# Tuning an antibody Fv against a bacterial riboflavin kinase

The target was a bacterial riboflavin kinase, the enzyme that phosphorylates riboflavin. Its site combined a hydrophobic patch of strands and helix with exposed loops bearing polar and charged side chains.

Target sequence: MNKINKIITGTVLLGQNKGTLTGARTANLDTILAKDLNKGLYSCKVILDKNEYAGLLFFGHNSLSDKDCLEVHILNFDKDIYGKQINIVINKFLRPEIKFDNIDDLKKQIKKDLSLI

Starting Fv: VH: QVHLVQSGSELKKPGASVKVSCKASGYKFTDRAMKWVRQAPGQGLEWMGWINAYTGQTAYAQGFTGRFVFSLDTSVDTAFLEISSLKTEDTGIYYCATPLVPPGTPFGYNDGKGEVWGRGTLVTVSS VL: QSVLTQPPSASGTPGQSVNISCSGSSSNIGRQSVYWYQQLPGTAPKLLIYRNDKRASGVPDRFSGSKSDTSASLAISGLRSEDEADYYCATWDVNIDTKLFGGGTKLTVL

Structure prediction before any mutation:
């Protein structure tokens, strides 16, 4: 798979989904920052306050709100960063959006995704 | 087959309350959100918000944050819309709808491939 | 103001094509996917087009959607009498954080 050399800089928006399905907190970003990205899941590095974290970046559809979303999960990180600016170094496209028929399969896939970083 | 069966028409006076039901079948009720849409007579569609049947979390569109309450009874796979202190401008058809996929994010799916709608419940508020 | 504007009516004869427009802004159509719904008289709405240009299950090829900048269009080719219905565009607006429906277009097939 192609390695992606793209850096996204954005301000963290107020999120509607605080990990209610998966226990994983995400930060929401303006989708215009992903205008050149295919929808799906990416591995990334997140830079915040001079610290680096591994992360997963998701660009896709939220069926709860019928909203297109750009969200990042920051590994080993559990702070509210609403309003802060972050840099995201996109590493690799991991997978496209996946259609799930039930929540259990969704949760299994998210665990698998997290195990890759 | 996914089906949403809504309760029958209601005729109410201003100041009363109404509780509209939406019974789901053909899927695991707690796997999907329930969305509510209003249509005033001769008017277009109006988004009201949603309830997540897995978590019970709700969101209401602006204009629906006061007298309108979404709720669930998961023992009978039923979502409810309650409207209190009814006004004549509440007259309309109230639809429930559910997407054919679980709530996404983070990292979840979508495709918006389909939605199933109830047939609507007419609520008439008249003196 | 965040509004999706559609013409209130459209018409055509059997076999013709029509386009139904939906005008929005950078806070909605310019940033978010567009959906189209068909509402036949006396029935609930039915999803027709999702995510700008994808047909929902069972929707014929003669229905197609597109968007450009802050506008979207539903095209119906080979008009049939059963296409007579109200059509609504919808999208999310990020400024007011809600889903918007257009005002609807009543299509008459003469």
């Amino acid at each position: 798979m192609n390695k992606i050399n793209k850096i996204i800089t954005g301000t963290v928006l107020l999120g509607q989904n605080k990990g209610t399905l998966t226990g994983a907190r995400t930060a929401n970003l303006d989708t215009i920052l992903a205008k050149d990205l295919n929808k799906g899941l990416y591995s990334c590095k997140v830079i915040l306050d001079k610290n680096e974290y591994a992360g997963l970046l998701f660009f896709g559809h939220n069926s709860l709100s019928d909203k297109d979303c750009l969200e990042v999960h920051i590994l080993n990180f559990d702070k509210d960063i609403y309003g802060k600016q972050i840099n995201i170094v996109i590493n690799k496209f991991l997978r496209p959006e996946i259609k799930f028929d039930n929540i259990d399969d969704l949760k299994k896939q998210i665990k698998k995704d997290l195990s890759l970083i | 087959q996914v089906h949403l069966v809504q309760s029958g028409s209601e005729l109410k006076k201003p100041g009363a309350s109404v509780k509209v039901s939406c019974k789901a079948s053909g899927y695991k009720f707690t796997d999907r959100a329930m969305k509510w849409v209003r249509q005033a007579p001769g008017q277009g569609l109006e988004w009201m918000g949603w309830i997540n049947a897995y978590t019970g979390q709700t969101a209401y569109a602006q204009g629906f944050t006061g007298r309108f309450v979404f709720s669930l009874d998961t023992s009978v796979d039923t979502a409810f819309l309650e409207i209190s202190s009814l006004k004549t401008e509440d007259t309309g058809i109230y639809y429930c709808a559910t997407p054919l996929v679980p709530p996404g994010t983070p990292f979840g799916y979508n495709d918006g491939k389909g939605e199933v709608w109830g047939r609507g419940t007419l609520v008439t508020v008249s003196s | 103001q965040s509004v999706l504007t559609q013409p209130p009516s459209a018409s055509g004869t059997p076999g013709q094509s029509v386009n139904i427009s939906c005008s929005g802004s950078s806070s909605n159509i310019g940033r978010q996917s567009v959906y189209w719904y068909q509402q036949l008289p006396g029935t609930a709405p039915k999803l027709l087009i999702y995510r700008n240009d994808k047909r929902a299950s069972g929707v014929p090829d003669r229905f197609s959607g597109s968007k450009s900048d802050t506008s979207a269009s539903l095209a119906i080719s080979g008009l049939r009498s059963e296409d007579e219905a109200d059509y609504y565009c919808a999208t999310w607006d990020v400024n007011i954080d809600t889903k918007l429906f257009g005002g609807g277009t009543k299509l008459t097939v003469l």

All structures and binding changes here were computed, and none was checked by experiment. Numbering runs sequentially along each chain. Antibody residues are marked heavy or light, and other numbered residues are the target's.

At the start, heavy Phe107 sat against target Leu41, Leu56, Phe58, His73 and Ile110, while both chains held the target loop from His61 to Asp68. Each mutant was built on the best design so far, the working design, and compared with it.

## The polar rim and its neighbours

The first mutant changed heavy lysine 28 to arginine, heavy asparagine 110 to glutamine, light arginine 51 to phenylalanine and light lysine 99 to arginine. Predicted affinity was essentially unchanged, so the starting design stayed. Heavy Arg28 gained a salt bridge to target Asp104, and the longer heavy Gln110 packed on Ile98, Lys99 and Phe100. Light Arg99 kept the bridge to Asp66, but light Phe51 gave up the one to Glu97. Gains and losses may have cancelled.

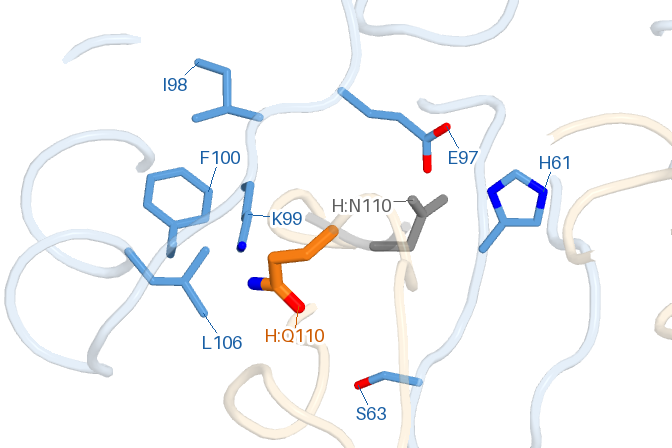
Heavy asparagine 110 to glutamine near target Ile98, Lys99 and Phe100, with the old side chain gray, the new one orange and target residues blue. Dashes in these pictures mark polar contacts in a single prediction; the description keeps to bonds found in a majority of the models.

Swapping heavy alanine 33 to valine, heavy proline 102 to asparagine and light glutamine 32 to glutamate decreased predicted affinity sharply. The complex could not be modelled reliably, so the new contacts were unknown. Heavy Pro102 had rested on target Phe100 through Ile103, and light Gln32 on Asp68, where another carboxylate would plausibly be repelled.

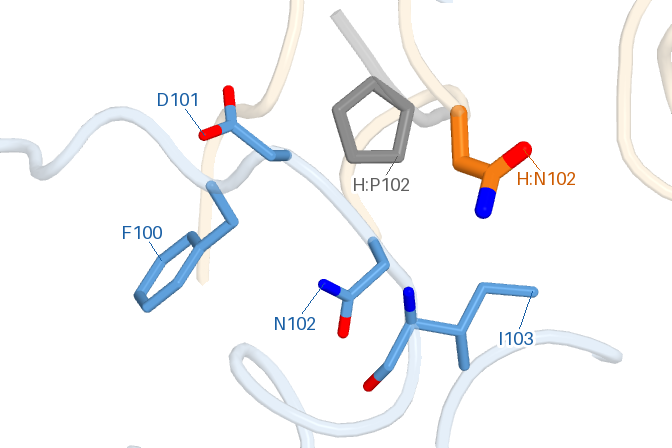
Heavy proline 102 to asparagine beside target Phe100, Asp101, Asn102 and Ile103.

Next came heavy tyrosine 54 to arginine, heavy valine 101 to phenylalanine, light glutamine 32 to isoleucine and light aspartate 97 to glutamate. Predicted affinity decreased greatly, and the binding mode became uncertain. Heavy Tyr54 had covered target Leu21 and Ile103 while hydrogen bonding to Lys107. Arginine would bring like charges together there, though any of the swaps could have contributed.

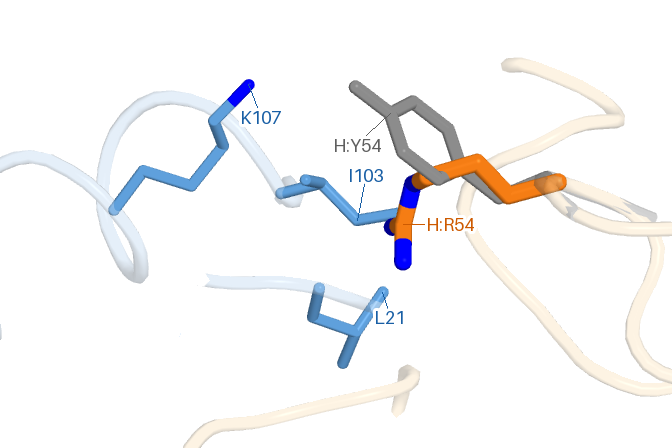
Heavy tyrosine 54 to arginine, laid onto the earlier design's pose, with target Leu21, Ile103 and Lys107.

Light glutamine 32 to arginine with light arginine 51 to tyrosine gave a large decrease in predicted affinity. No dependable complex emerged. The original residues had hydrogen bonded to the target Asp68 backbone and paired with Glu97, respectively. Since an aromatic at light 51 had been tolerated earlier, losing the glutamine was the likelier problem.

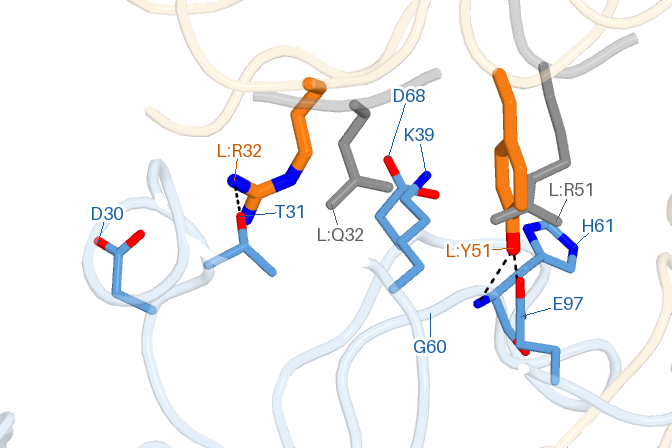
Light arginine 51 to tyrosine and glutamine 32 to arginine near target His61, Asp68 and Glu97.

With heavy lysine 28 to arginine and heavy glycine 104 to lysine, predicted affinity decreased steeply. Heavy Arg28 only grazed the target. Heavy 104, formerly just brushing Asn62 and Ser63, gained a backbone hydrogen bond to Ser63, while heavy Tyr54 lost its packing on Ile103. These shifts hardly explained so large a drop, but the arginine's earlier tolerance cast suspicion on the long lysine.

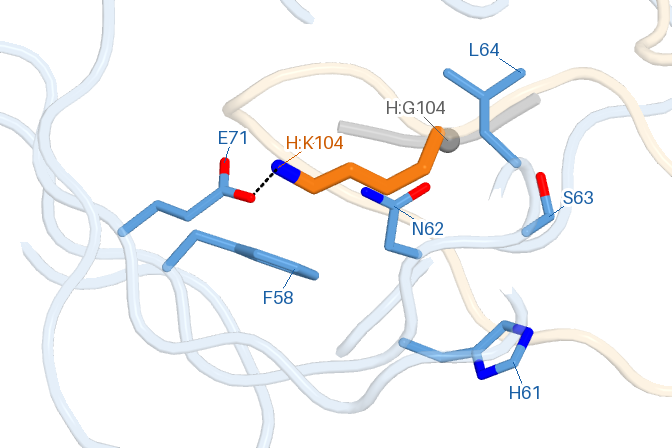
Heavy glycine 104 to lysine near target Asn62, Ser63, Leu64 and Glu71.

Another mutant combined heavy lysine 28 to isoleucine, heavy tyrosine 54 to threonine, heavy threonine 105 to aspartate and light serine 33 to glycine. Predicted affinity decreased heavily, with no trustworthy placement of the Fv. Heavy Thr105 had packed on target Asn62. The swaps also removed the ring covering Leu21 and Ile103 and the hydroxyl bonded to Asp68, either of which could have mattered.

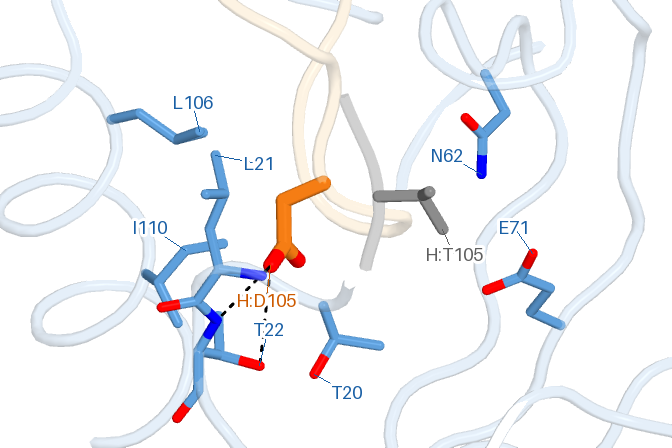
Heavy threonine 105 to aspartate near target Leu21, Asn62 and Glu71.

Changing light arginine 31 to histidine, serine 33 to glycine and arginine 51 to glycine also brought a large decrease in predicted affinity. The pose was unresolved. The old side chains had engaged target Asp30, Asp68 and Glu97, so this acidic rim probably lost too many partners.

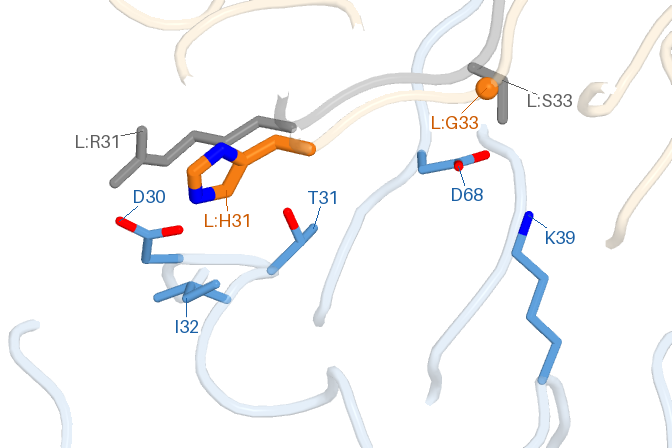
Light arginine 31 to histidine and serine 33 to glycine near target Asp30 and Asp68.

## CDR-H3 and the target loops around it

Heavy proline 102 to alanine, proline 103 to alanine and tyrosine 109 to aspartate increased predicted affinity, and this mutant became the working design. Heavy Ala102 kept its backbone bond to target Ser63 and added one to the Phe100 backbone. Alanine has the amide hydrogen that proline lacks, which may have enabled that bond. Heavy Ala103 and Asp109 loosened the old packing on Leu64 and Ile98, while heavy Asp31 gained a bond to the Ile103 backbone. No single swap could be credited.

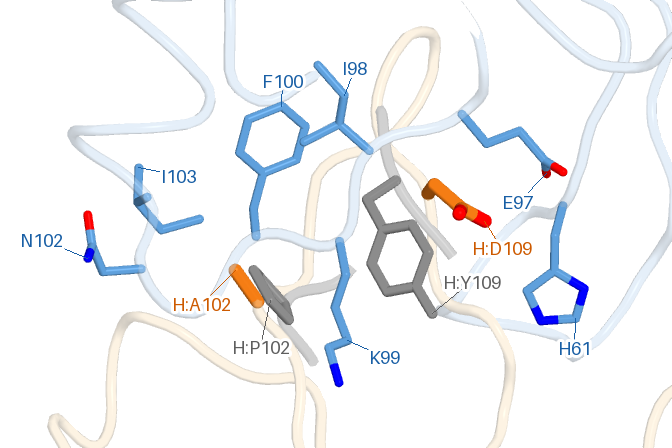
Heavy tyrosine 109 to aspartate and proline 102 to alanine near target Ile98, Phe100 and Asn102.

On that background, heavy glycine 104 to tyrosine, heavy glycine 108 to asparagine and light serine 33 to glycine decreased predicted affinity severely. No convincing complex was found. Both glycines had lain close to target Leu106, perhaps leaving little room for bulk, and the hydroxyl facing Asp68 was again gone.

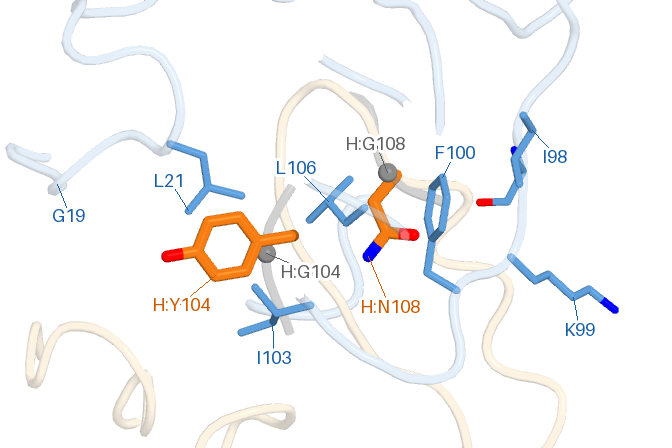
Heavy glycine 104 to tyrosine and glycine 108 to asparagine near target Leu21, Phe100 and Leu106.

Predicted affinity decreased sharply for heavy lysine 35 to glycine, alanine 102 to valine and proline 106 to tyrosine. Its geometry remained uncertain. Heavy Lys35 had bonded to the target Ser63 backbone, packed on Leu64 and paired with Asp66, all beyond glycine's reach. The larger residues might also have crowded the old contacts at Phe100 and Thr26.

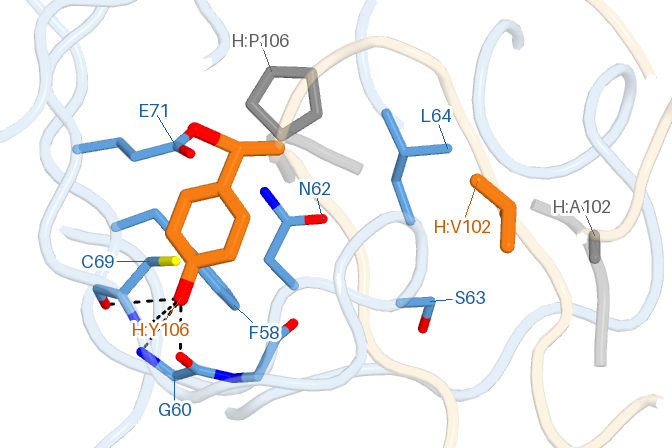
Heavy proline 106 to tyrosine and alanine 102 to valine, with target Phe58, His61, Ser63 and Glu71.

Heavy alanine 33 to glycine together with heavy valine 101 to glycine increased predicted affinity, and both were carried forward. They gave up packing on target Leu64 and Lys99, and heavy Phe107 lost its backbone bond to Arg95. In exchange, heavy Trp47 reached Ser65, and light Tyr35 and Arg51 packed on His61. Removing bulk may have let the Fv settle more snugly.

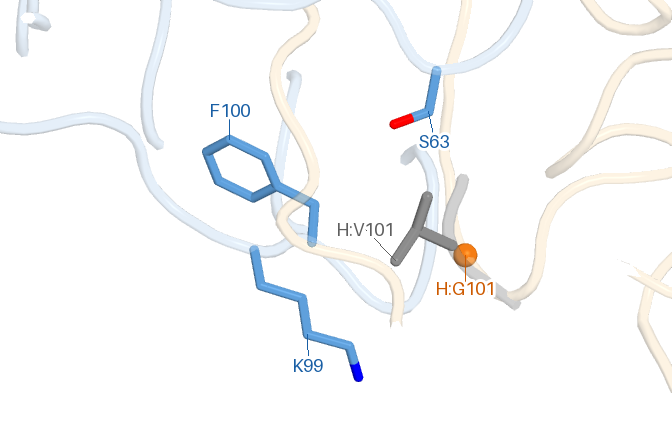
Heavy valine 101 to glycine near target Ser63, Lys99 and Phe100.

The following mutant took heavy glycine 33 to alanine, heavy aspartate 111 to serine, light arginine 31 to isoleucine and light aspartate 97 to glutamate. Predicted affinity decreased by a wide margin. Heavy Ala33 regained target Leu64 and heavy Ser111 bonded to Ser63. However, light Ile31 traded the Asp30 salt bridge for packing on Ile32, and light Glu97 lost the bridge to Lys67 despite keeping its charge. Those broken pairs were plausible causes.

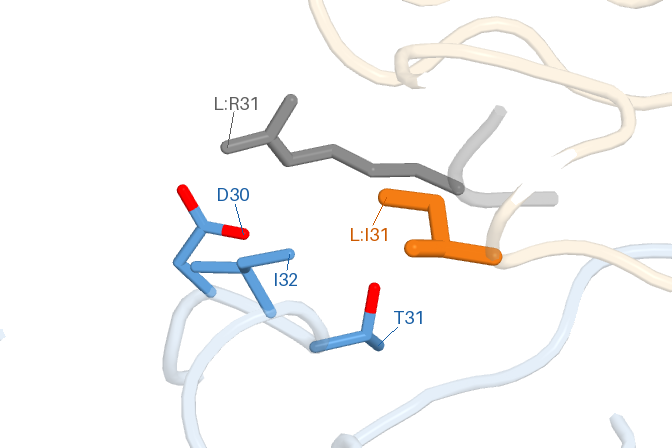
Light arginine 31 to isoleucine beside target Asp30, Thr31 and Ile32.

## The CDR-H3 tip and the hydrophobic patch

Heavy glycine 104 to arginine, threonine 105 to serine, glycine 108 to aspartate and asparagine 110 to threonine decreased predicted affinity. Heavy Arg104 formed a salt bridge with target Glu71, but heavy Ser105 slipped from Leu106 and heavy Thr110 lost the hydrogen bond to Ser63. Heavy Asp108 now pressed against Leu106, probably an unfavorable setting for a charge.

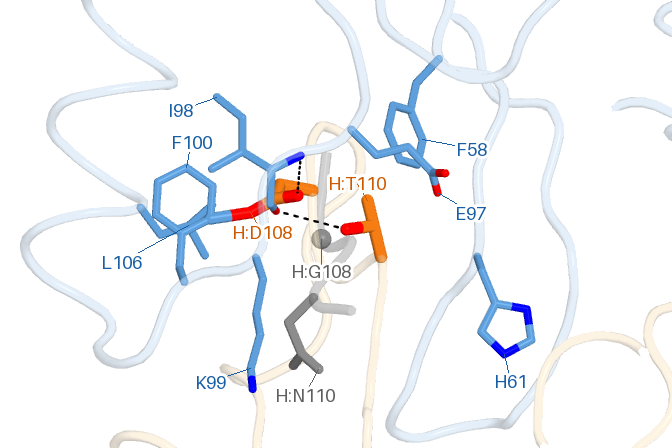
Heavy asparagine 110 to threonine and glycine 108 to aspartate near target His61, Ile98 and Leu106.

Heavy methionine 34 to isoleucine with heavy proline 106 to methionine left predicted affinity about level, and neither was adopted. Heavy 34 still only skimmed target Leu64. Heavy Met106 packed on Ala24, Thr26 and His73, where proline had made only glancing contact, but heavy Thr105 left Leu106, possibly offsetting the gain.

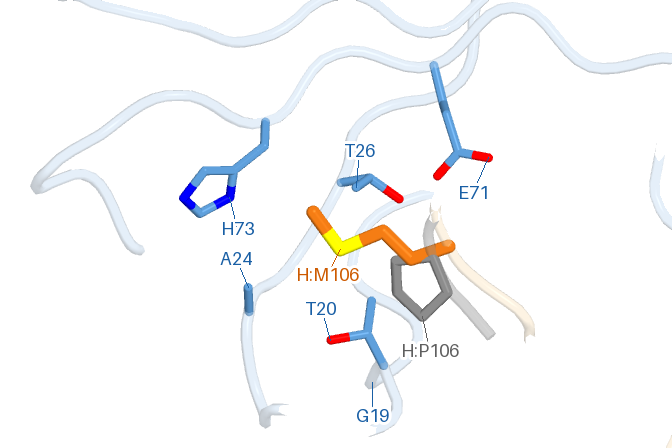
Heavy proline 106 to methionine near target Ala24, Thr26 and His73.

A large decrease in predicted affinity followed heavy aspartate 31 to threonine, heavy aspartate 109 to serine and light lysine 99 to asparagine. The heavy swaps lost hydrogen bonds to the backbones of target Ile103 and Ile98. Light Asn99 replaced the Asp66 salt bridge with a bond to the Ser65 backbone, and heavy Lys35 let go of Ser63. Removing the like charge beside Glu97 apparently could not compensate.

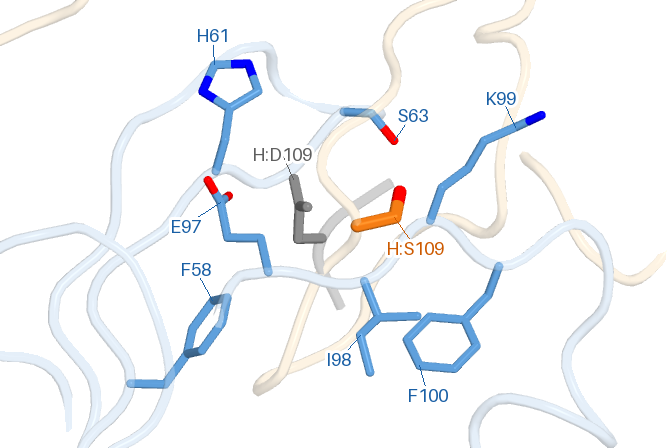
Heavy aspartate 109 to serine near target His61, Glu97 and Ile98.

Heavy glycine 104 to serine, proline 106 to methionine, aspartate 111 to glycine and lysine 113 to glycine increased predicted affinity, giving a new working design. Heavy Ser104 packed on target Leu106 and made a backbone bond to Asn62, while heavy Met106 reached Ala24, Thr26 and Ile110. The glycines replaced charged residues with little or no target contact, and heavy Asp109 gained a backbone bond with His61. Heavy Thr105 and Phe107 ceded Leu106 and Ile110, suggesting a repacked tip. Methionine had brought no gain earlier, so the benefit belonged to the set.

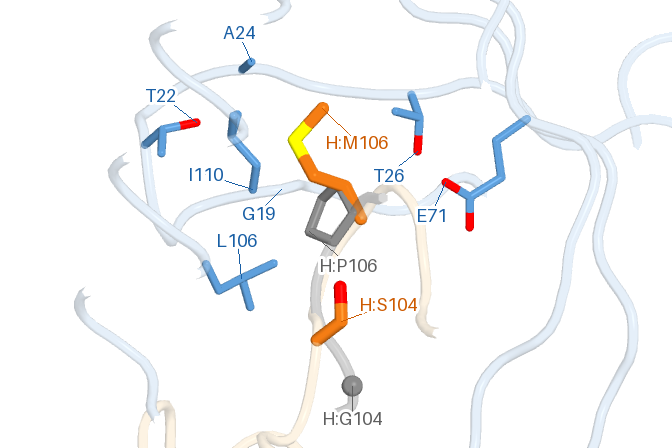
Heavy proline 106 to methionine and glycine 104 to serine near target Ala24, Thr26, Leu106 and Ile110.

Heavy threonine 30 to lysine, phenylalanine 107 to leucine and glycine 112 to leucine decreased predicted affinity. Heavy Lys30 made no lasting contact, and heavy Leu112 took over target Lys99 from heavy Asn110. Heavy Leu107 held Leu41 and picked up Ile110 but lost Leu56, Phe58 and His73, suggesting that it filled the patch less well than the ring.

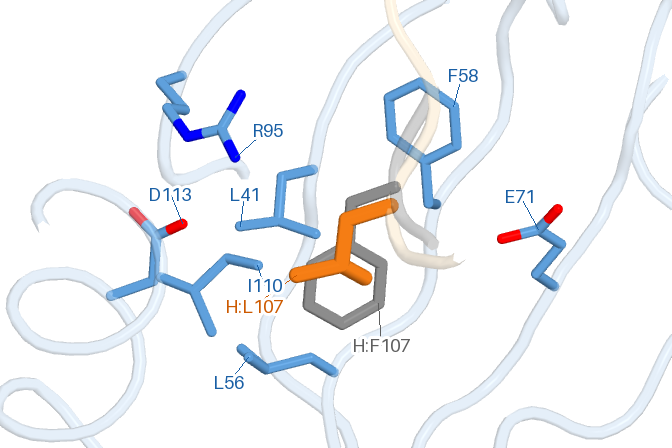
Heavy phenylalanine 107 to leucine among target Leu41, Leu56, Phe58 and Ile110.

## What the site favored

The best design overall was the one carrying heavy Ser104 and Met106, plus heavy Gly33, Gly101, Ala102, Ala103, Asp109, Gly111 and Gly113, with the light chain unchanged. Its predicted affinity was far above the start, and its interface was modelled with confidence.

Final Fv: VH: QVHLVQSGSELKKPGASVKVSCKASGYKFTDRGMKWVRQAPGQGLEWMGWINAYTGQTAYAQGFTGRFVFSLDTSVDTAFLEISSLKTEDTGIYYCATPLGAASTMFGDNGGGGEVWGRGTLVTVSS VL: QSVLTQPPSASGTPGQSVNISCSGSSSNIGRQSVYWYQQLPGTAPKLLIYRNDKRASGVPDRFSGSKSDTSASLAISGLRSEDEADYYCATWDVNIDTKLFGGGTKLTVL

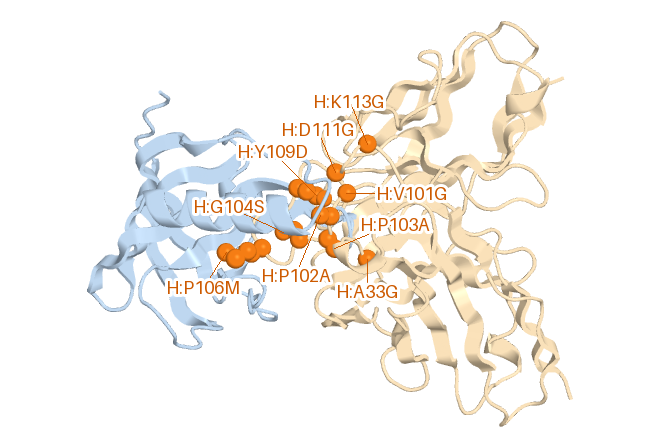
The final complex, with the target pale blue, the binder pale orange and side chains that differ from the start as orange spheres.

The predictions favored phenylalanine at heavy 107 for the target's hydrophobic patch, with methionine accommodated at heavy 106 and tyrosine at heavy 54 covering Leu21 and Ile103. Small residues at heavy 33 and 101 through 104 seemed to help the backbone approach the target loops, where heavy Asp31 and Asp109 supplied hydrogen bonds.

Around the rim, they favored matched charges: heavy Lys35 and light Lys99 for target Asp66, light Arg31 for Asp30 and light Asp97 for Lys67. Light Gln32 and Ser33 provided the polar partners for Asp68.

Because swaps came in groups, the warnings were inferences too. The predictions argued against long or bulky side chains at heavy 104, a charge against target Leu106, a smaller residue at heavy 107, and trading the rim's salt bridges and hydrogen bonds for a little extra packing.